# Swaps in a minibinder against a Mesorhizobium Hpt domain-containing protein

The target is an Hpt domain-containing protein from an unclassified Mesorhizobium, possibly just one domain of it.

Target sequence: MTDEDFSQVSMLSLFQAELETQSRALTSGLLALERDPIAADALEACMRAAHSLKGAARIIDLMPAVKVANAMEDCLVAAQRGHLRVRREHIDALLQGSDLLKLIASGSSSESANSEVETFLAKFEGLSLPRQSPVPKILQLISQLQIMPRSNWRRPLQRTSSLGRCRKPTAASALIEWFG

Starting binder: SEAERRIRRLYRAKQRTKERVTENAREVLADPPYDPHAEFAQRALRSADEEFRERAREIREAA

Predicted structure:
Amino acid sequence: MTDEDFSQVSMLSLFQAELETQSRALTSGLLALERDPIAADALEACMRAAHSLKGAARIIDLMPAVKVANAMEDCLVAAQRGHLRVRREHIDALLQGSDLLKLIASGSSSESANSEVETFLAKFEGLSLPRQSPVPKILQLISQLQIMPRSNWRRPLQRTSSLGRCRKPTAASALIEWFG
Amino acid sequence: SEAERRIRRLYRAKQRTKERVTENAREVLADPPYDPHAEFAQRALRSADEEFRERAREIREAA
């Protein structure tokens, strides 16, 4: 064991504790979404759980967990903005992400964990991709369904591209200066 | 002494870990407004200090 490995075991233990708390919040919110796929409070609770896990993983440099939690958060944000409707397969994939986070946190085989992460991300990206149609057609369909997307639709689509080729983490994470 | 050199190396490793945690926390906290990641970062900083103290004590007792 080298000095470069300082605190790795204790950092994983901290993440495990955070994961226990946040996975309970996530599971509770996903059960509510199963009953009502557009429940705004449940979507926000799930999104906040994924966001918290992403941040905690980032703080301790647990990059496989960052990737998994980021994909989960992106899916939930897209649902909050009306870019996708949460279905059973999304709920199942989010639960699988939670289980994968538990595997990563256990510290077993980081190279095997990377392979499982890539498999998960590929499957999850397919579930989160919109139909291949131009933005005007998507807007047209939403208007016909009497969903009122105008305030939410214009800004998020143009800015985030989160539904495309999985945007990298925002440039804000690299540019922001914080004293503190 | 060798024990003193090991403890200084351990201290520097702990300081580098805390610097990395702090920088990562600054990055995460700049993406508002959701959860207070500051508390998780403080737990990580305290955990690093606790591990250093425990391992330094073990080094001194073995010397």
């Amino acid at each position: 064991m080298t000095d470069e490995d300082f605190s790795q075991v204790s950092m994983l233990s901290l993440f495990q504790a955070e994961l226990e708390t946040q996975s309970r919040a996530l599971t509770s919110g996903l059960l509510a979404l199963e009953r009502d796929p557009i429940a705004a409070d449940a979507l926000e609770a799930c999104m906040r759980a994924a966001h918290s896990l992403k941040g905690a993983a980032r703080i301790i440099d647990l990059m496989p967990a960052v990737k998994v939690a980021n994909a989960m958060e992106d899916c939930l944000v897209a649902a909050q903005r009306g870019h996708l409707r949460v279905r059973r397969e999304h709920i199942d994939a989010l639960l699988q992400g939670s289980d994968l986070l538990k595997l990563i946190a256990s510290g077993s085989s980081s190279e095997s964990a990377n392979s499982e992460v890539e498999t998960f991300l590929a499957k999850f990206e397919g579930l989160s991709l919109p139909r291949q149609s131009p933005v005007p057609k998507i807007l047209q369909l939403i208007s016909q369904l009497q969903i009122m997307p105008r305030s939410n639709w214009r800004r998020p689509l143009q800015r985030t591209s989160s539904l495309g080729r999985c945007r990298k983490p925002t440039a804000a994470s690299a540019l922001i200066e914080w004293f503190g | 002494s060798e024990a003193e050199r090991r403890i200084r190396r351990l201290y520097r490793a702990k300081q580098r870990t805390k610097e990395r945690v702090t920088e990562n926390a600054r990055e995460v906290l700049a993406d508002p407004p959701y959860d207070p990641h500051a508390e998780f970062a403080q737990r990580a900083l305290r955990s690093a200090d606790e591990e250093f103290r425990e391992r330094a004590r073990e080094i001194r007792e073995a010397a």

All structures and outcomes here are computed predictions, and none has been measured in a lab.

## Round 1: Lys14Tyr/Asp31Glu/His37Asn

Lys14Tyr/Asp31Glu/His37Asn gives a predicted gain and is carried forward. In binder helix 2, His37 rested against target His51, Ser52 and Gly55; the smaller Asn37 stays on Gly55 and hydrogen-bonds to the Ser52 backbone. Binder Tyr14 touches target Phe6 as lysine did, and loop residue Glu31 has no lasting contact. The new hydrogen bond is a plausible cause, though no swap is isolated.

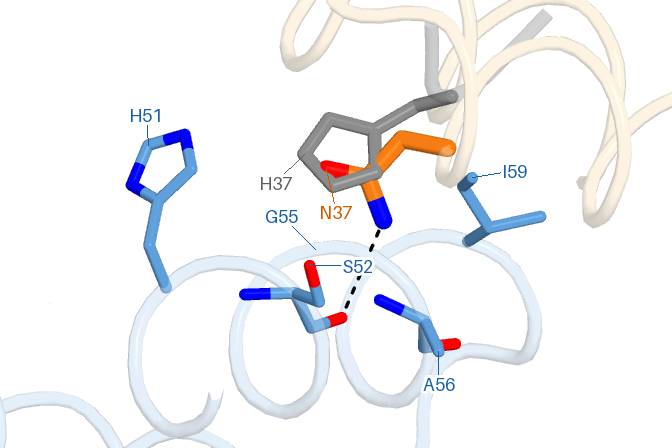
His37Asn near target His51, Ser52 and Gly55, with the old side chain gray, the new one orange and target residues blue. Throughout, dashed lines are the polar contacts of just the one model drawn; the text counts only contacts that most of the models share.

## Round 2: Arg20His/Glu27Gln/Phe52Leu

Predicted binding is reduced by Arg20His/Glu27Gln/Phe52Leu, so the round 1 design stays. In binder helix 1, His20 loses the salt bridge to target Asp61, and Gln27 trades a salt bridge with target Arg58 for a hydrogen bond. Binder Leu52 only grazes target Phe6, where phenylalanine packed. With several contacts weakened together, the cause is unresolved.

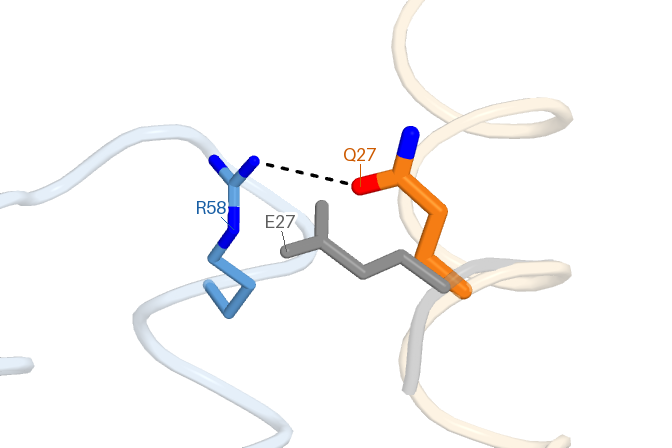
Glu27Gln beside target Arg58.

## Round 3: Ala13Tyr/Ala25Trp/Arg43Trp

Ala13Tyr/Ala25Trp/Arg43Trp is computed to be unfavorable and is dropped. Binder Tyr13 adds hydrogen bonds to the backbone of target Glu4 and Ser7, and binder Trp25 reaches target Ile59 and Ala171. Binder Trp43 gives up a salt bridge with target Glu18 to lie against target Leu14 and Ala17. The binder shifts, and its Thr17 and Phe52 leave target Phe6, suggesting that the added bulk disturbs the existing fit.

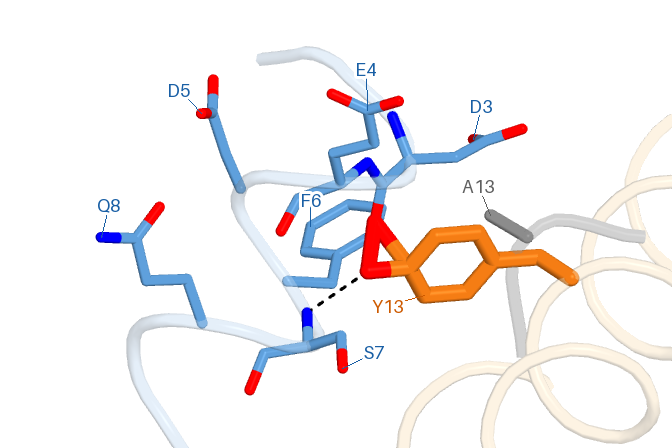
Ala13Tyr with target Asp3, Glu4, Phe6 and Ser7.

## Round 4: Arg20Lys/Asn24Ser/Arg26Phe

Arg20Lys/Asn24Ser/Arg26Phe brings a large predicted loss and is discarded. Binder Lys20 keeps the salt bridge to target Asp61, and Phe26 gains packing against target Ala172 and Leu175. Binder Asn24 hydrogen-bonded to the backbone of target Arg58 and Ile59 and to the Arg58 side chain; of these bonds, the shorter serine keeps only the one to the Arg58 backbone. That thinner network is the likeliest explanation.

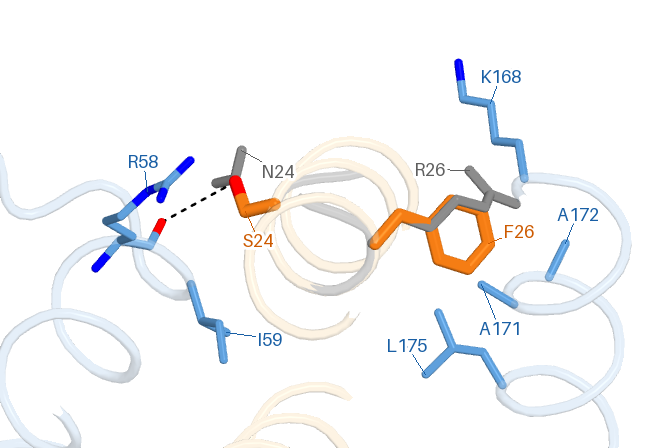
Asn24Ser and Arg26Phe with target Arg58, Ile59, Ala172 and Leu175.

## Round 5: Leu45Ser

With Leu45Ser, predicted binding is reduced, and leucine stays. This helix 2 leucine lay against target Phe179, whereas serine makes no stable contact. Binder Glu51 also loses its hydrogen bond to target Ser10. A small polar side chain probably serves this hydrophobic patch poorly.

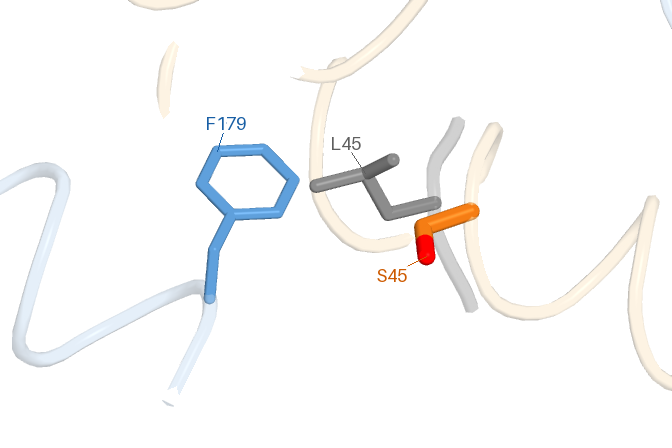
Leu45Ser beside target Phe179.

## Round 6: Arg16Asn

Arg16Asn leaves predicted binding essentially unchanged and is not kept. In helix 1, the arginine had no persistent partner, while asparagine touches target Asp3. The added contact appears to be worth little.

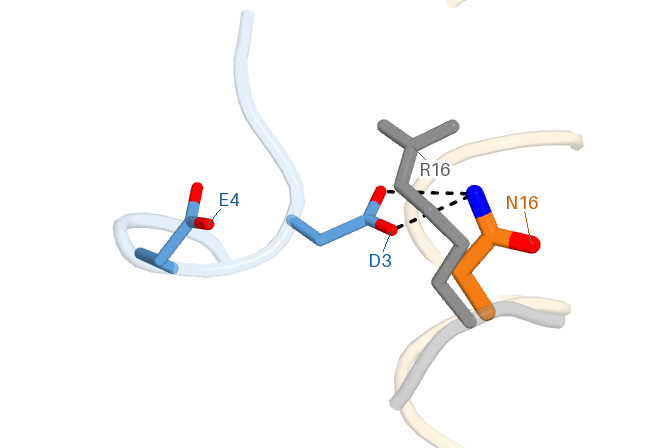
Arg16Asn with target Asp3 and Glu4.

## Round 7: Arg6Leu/Arg20Tyr/Glu27Ala

Arg6Leu/Arg20Tyr/Glu27Ala is computed to be about neutral and is set aside. Binder Leu6 loses a marginal contact with target Asp3. The salt bridges to target Asp61 and Arg58 both disappear, while binder Tyr20 lies against target Ile60 and Asp61. Those bridges seem dispensable here, although new contacts, including a salt bridge from binder Arg16 to target Asp3, may compensate.

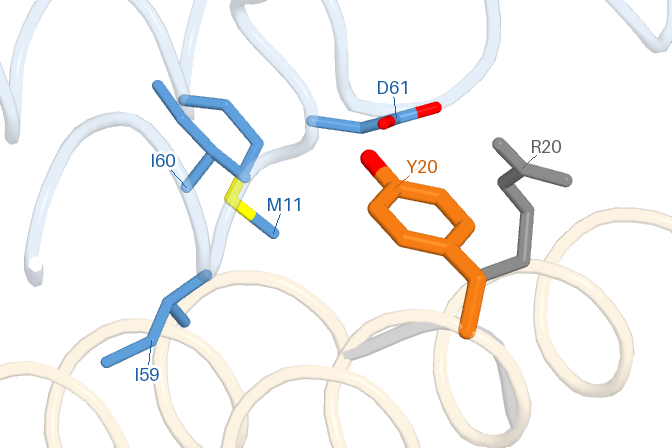
Arg20Tyr near target Ile60 and Asp61.

## Round 8: Arg26Ile/Ala41Asp/Glu51Ile

A large predicted loss follows Arg26Ile/Ala41Asp/Glu51Ile, which is dropped. Binder position 26 had little contact to lose. Binder Asp41 puts a charge against hydrophobic target Ile59 and loses target Phe179. Binder Ile51 touches target Phe6, Val9 and Ser10 but cannot make glutamate's hydrogen bond to Ser10. The pose shifts, and either polarity mismatch could be responsible.

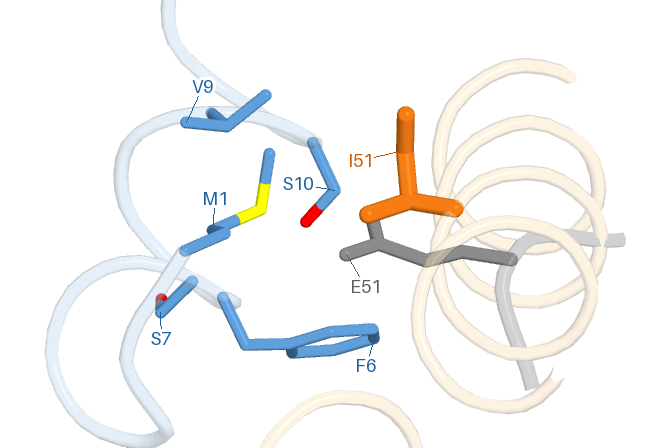
Glu51Ile among target Phe6, Ser7, Val9 and Ser10.

## Round 9: Pro32Glu/Phe40Asn/Ser47Gln

Pro32Glu/Phe40Asn/Ser47Gln is computed to be strongly unfavorable and is discarded. Binder Phe40, in helix 2, nestled among target Leu14, Phe15, Glu18, Ala56, Ile59 and Ile60; asparagine hardly reaches this pocket, and the binder moves. Binder Glu32 brushes target His51, and Gln47 settles against target Ser10 and Leu14. Emptying the mostly hydrophobic pocket probably outweighs these additions.

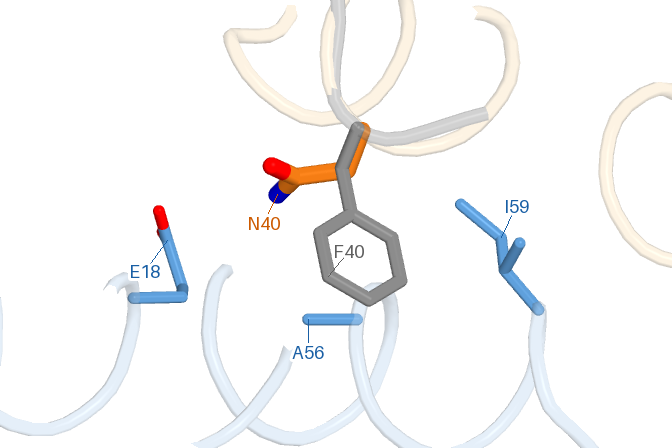
Phe40Asn with target Glu18, Ala56 and Ile59.

## Round 10: Arg26His/Glu31Trp/Ala48Leu

Predicted binding is about the same with Arg26His/Glu31Trp/Ala48Leu, so the round 1 design remains the best design so far. In the binder loop, Trp31 gains target His51, Lys54 and Arg58. Binder Leu48 meets target Phe6 and Met11, while His26 has no regular partner. The contacts do not explain why the extra packing brings no benefit.

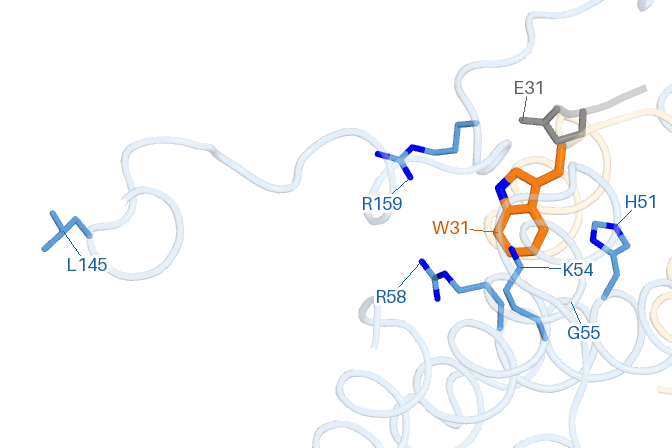
Glu31Trp near target His51, Lys54 and Arg58.

## Round 11: Ala48Ile

Ala48Ile improves predicted binding and is carried forward. In helix 2, alanine scarcely reached target Phe6 and Met11, and isoleucine packs against both. Nearby contacts rearrange: binder Val21 replaces Ala44 on target Met11, and binder Arg16 and Glu51 gain polar bonds to target Asp3 and Ser7, respectively. Leucine reached the same two residues without a gain, so either isoleucine's branching fits better or the other round 10 swaps masked a benefit.

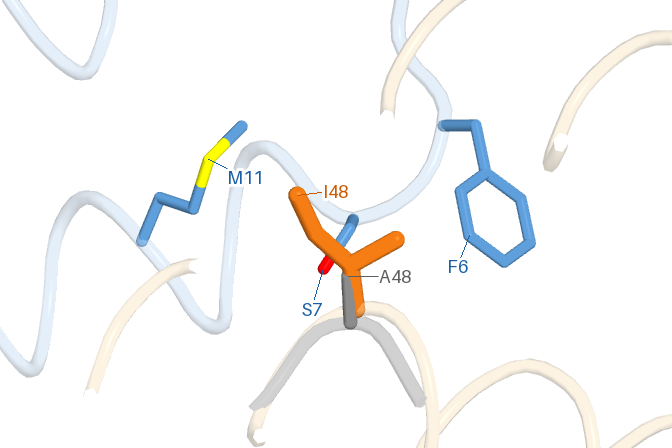
Ala48Ile with target Phe6, Ser7 and Met11.

## Round 12: Ala44Val

Ala44Val is computed to be roughly neutral and is not kept in this round. Valine turns glancing helix 2 contacts into packing against target Met11, Leu14 and Ile60. Meanwhile, binder Val21 leaves target Met11 and binder Arg43 leaves target Leu14, so the changes may cancel.

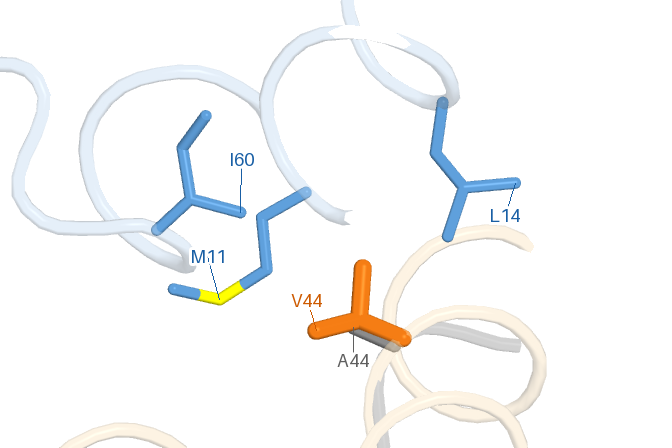
Ala44Val among target Met11, Leu14 and Ile60.

## Round 13: Arg55Met

Arg55Met makes little difference to predicted binding, and arginine stays. Both side chains lie against target Met1 and Phe6, suggesting that this helix 2 contact does not depend on charge.

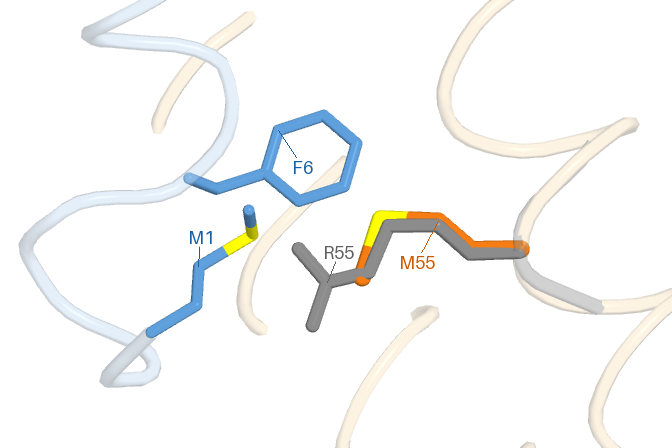
Arg55Met beside target Met1 and Phe6.

## Round 14: Glu23Arg/Pro36Asp/Ala44Val

Glu23Arg/Pro36Asp/Ala44Val is computed to be favorable, and all three swaps are carried forward. In the binder loop, Pro36 only skimmed target His51 and Ser52, whereas Asp36 forms a salt bridge with target Arg48. Binder Val44 again meets target Met11, Leu14 and Ile60, while binder Ile48 loses target Phe6. Neither residue at binder position 23 holds a contact. Since Ala44Val alone was neutral, the salt bridge is the leading explanation, though it is never tested separately.

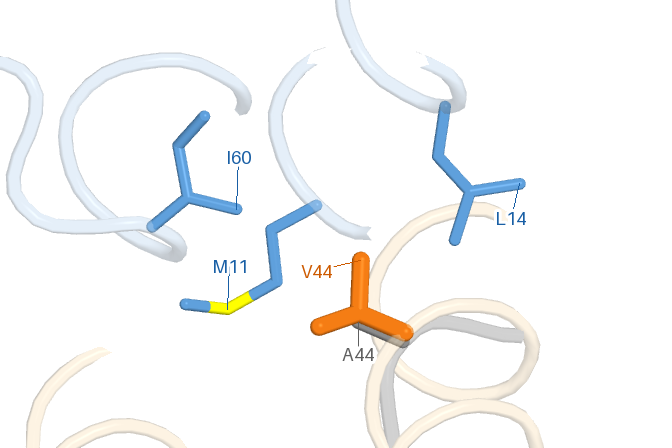
Ala44Val with target Met11, Leu14 and Ile60.

## Round 15: Arg20Glu/Ala41Lys/Glu51Asp

Arg20Glu/Ala41Lys/Glu51Asp produces a large predicted loss and is dropped. The variant cannot be placed reliably on the target, so only the old contacts offer clues. Binder Glu20 would face the like-charged target Asp61, and Lys41 would bring bulk and charge next to target Ile59. Binder Asp51 may be too short to hydrogen-bond with target Ser7 and Ser10.

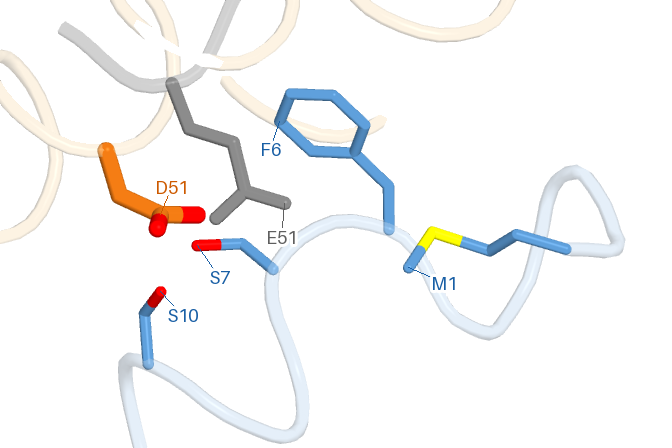
Glu51Asp laid onto the earlier design's pose, with target Phe6, Ser7 and Ser10.

## The final design

The overall best is the round 14 design, a large predicted gain over the start. It carries Lys14Tyr/Glu23Arg/Asp31Glu/Pro36Asp/His37Asn/Ala44Val/Ala48Ile, and its interface is modelled with confidence.

Final binder: SEAERRIRRLYRAYQRTKERVTRNAREVLAEPPYDDNAEFAQRVLRSIDEEFRERAREIREAA

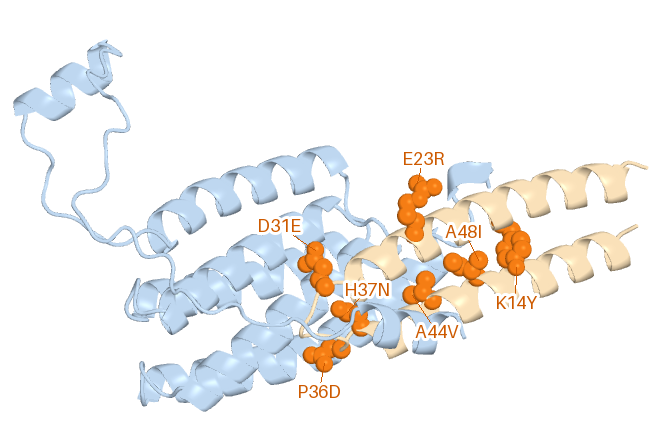
The final complex, with the target pale blue, the binder pale orange and side chains that differ from the start as orange spheres.

## What this target wants from a binder

The predictions favor a hydrophobic face on binder helix 2. Phe40 fills the pocket around target Leu14, Phe15 and Ile59, Leu45 lies by target Trp178 or Phe179, and Ile48 sits near target Met11. Single swaps support the choices at binder positions 45 and 48, while position 44 accepts alanine or valine and position 55 arginine or methionine.

Around that face, they favor polar side chains with the reach to meet specific partners: Asn24 for the backbone of target Arg58 and Ile59, Asn37 for the backbone of target Ser52, Asp36 for target Arg48, and Glu51 for target Ser7 and Ser10. These preferences, like that for Phe40, are inferred from combined swaps. The salt bridges from binder positions 20 and 27 appear replaceable in some combinations.

The predictions argue against small polar residues at binder positions 40 and 45, charge at 41, shorter or nonpolar replacements for Glu51, and shortening Asn24. Large aromatics added just to gain contacts bring no reliable predicted benefit, and every variant that visibly shifts the pose fares worse.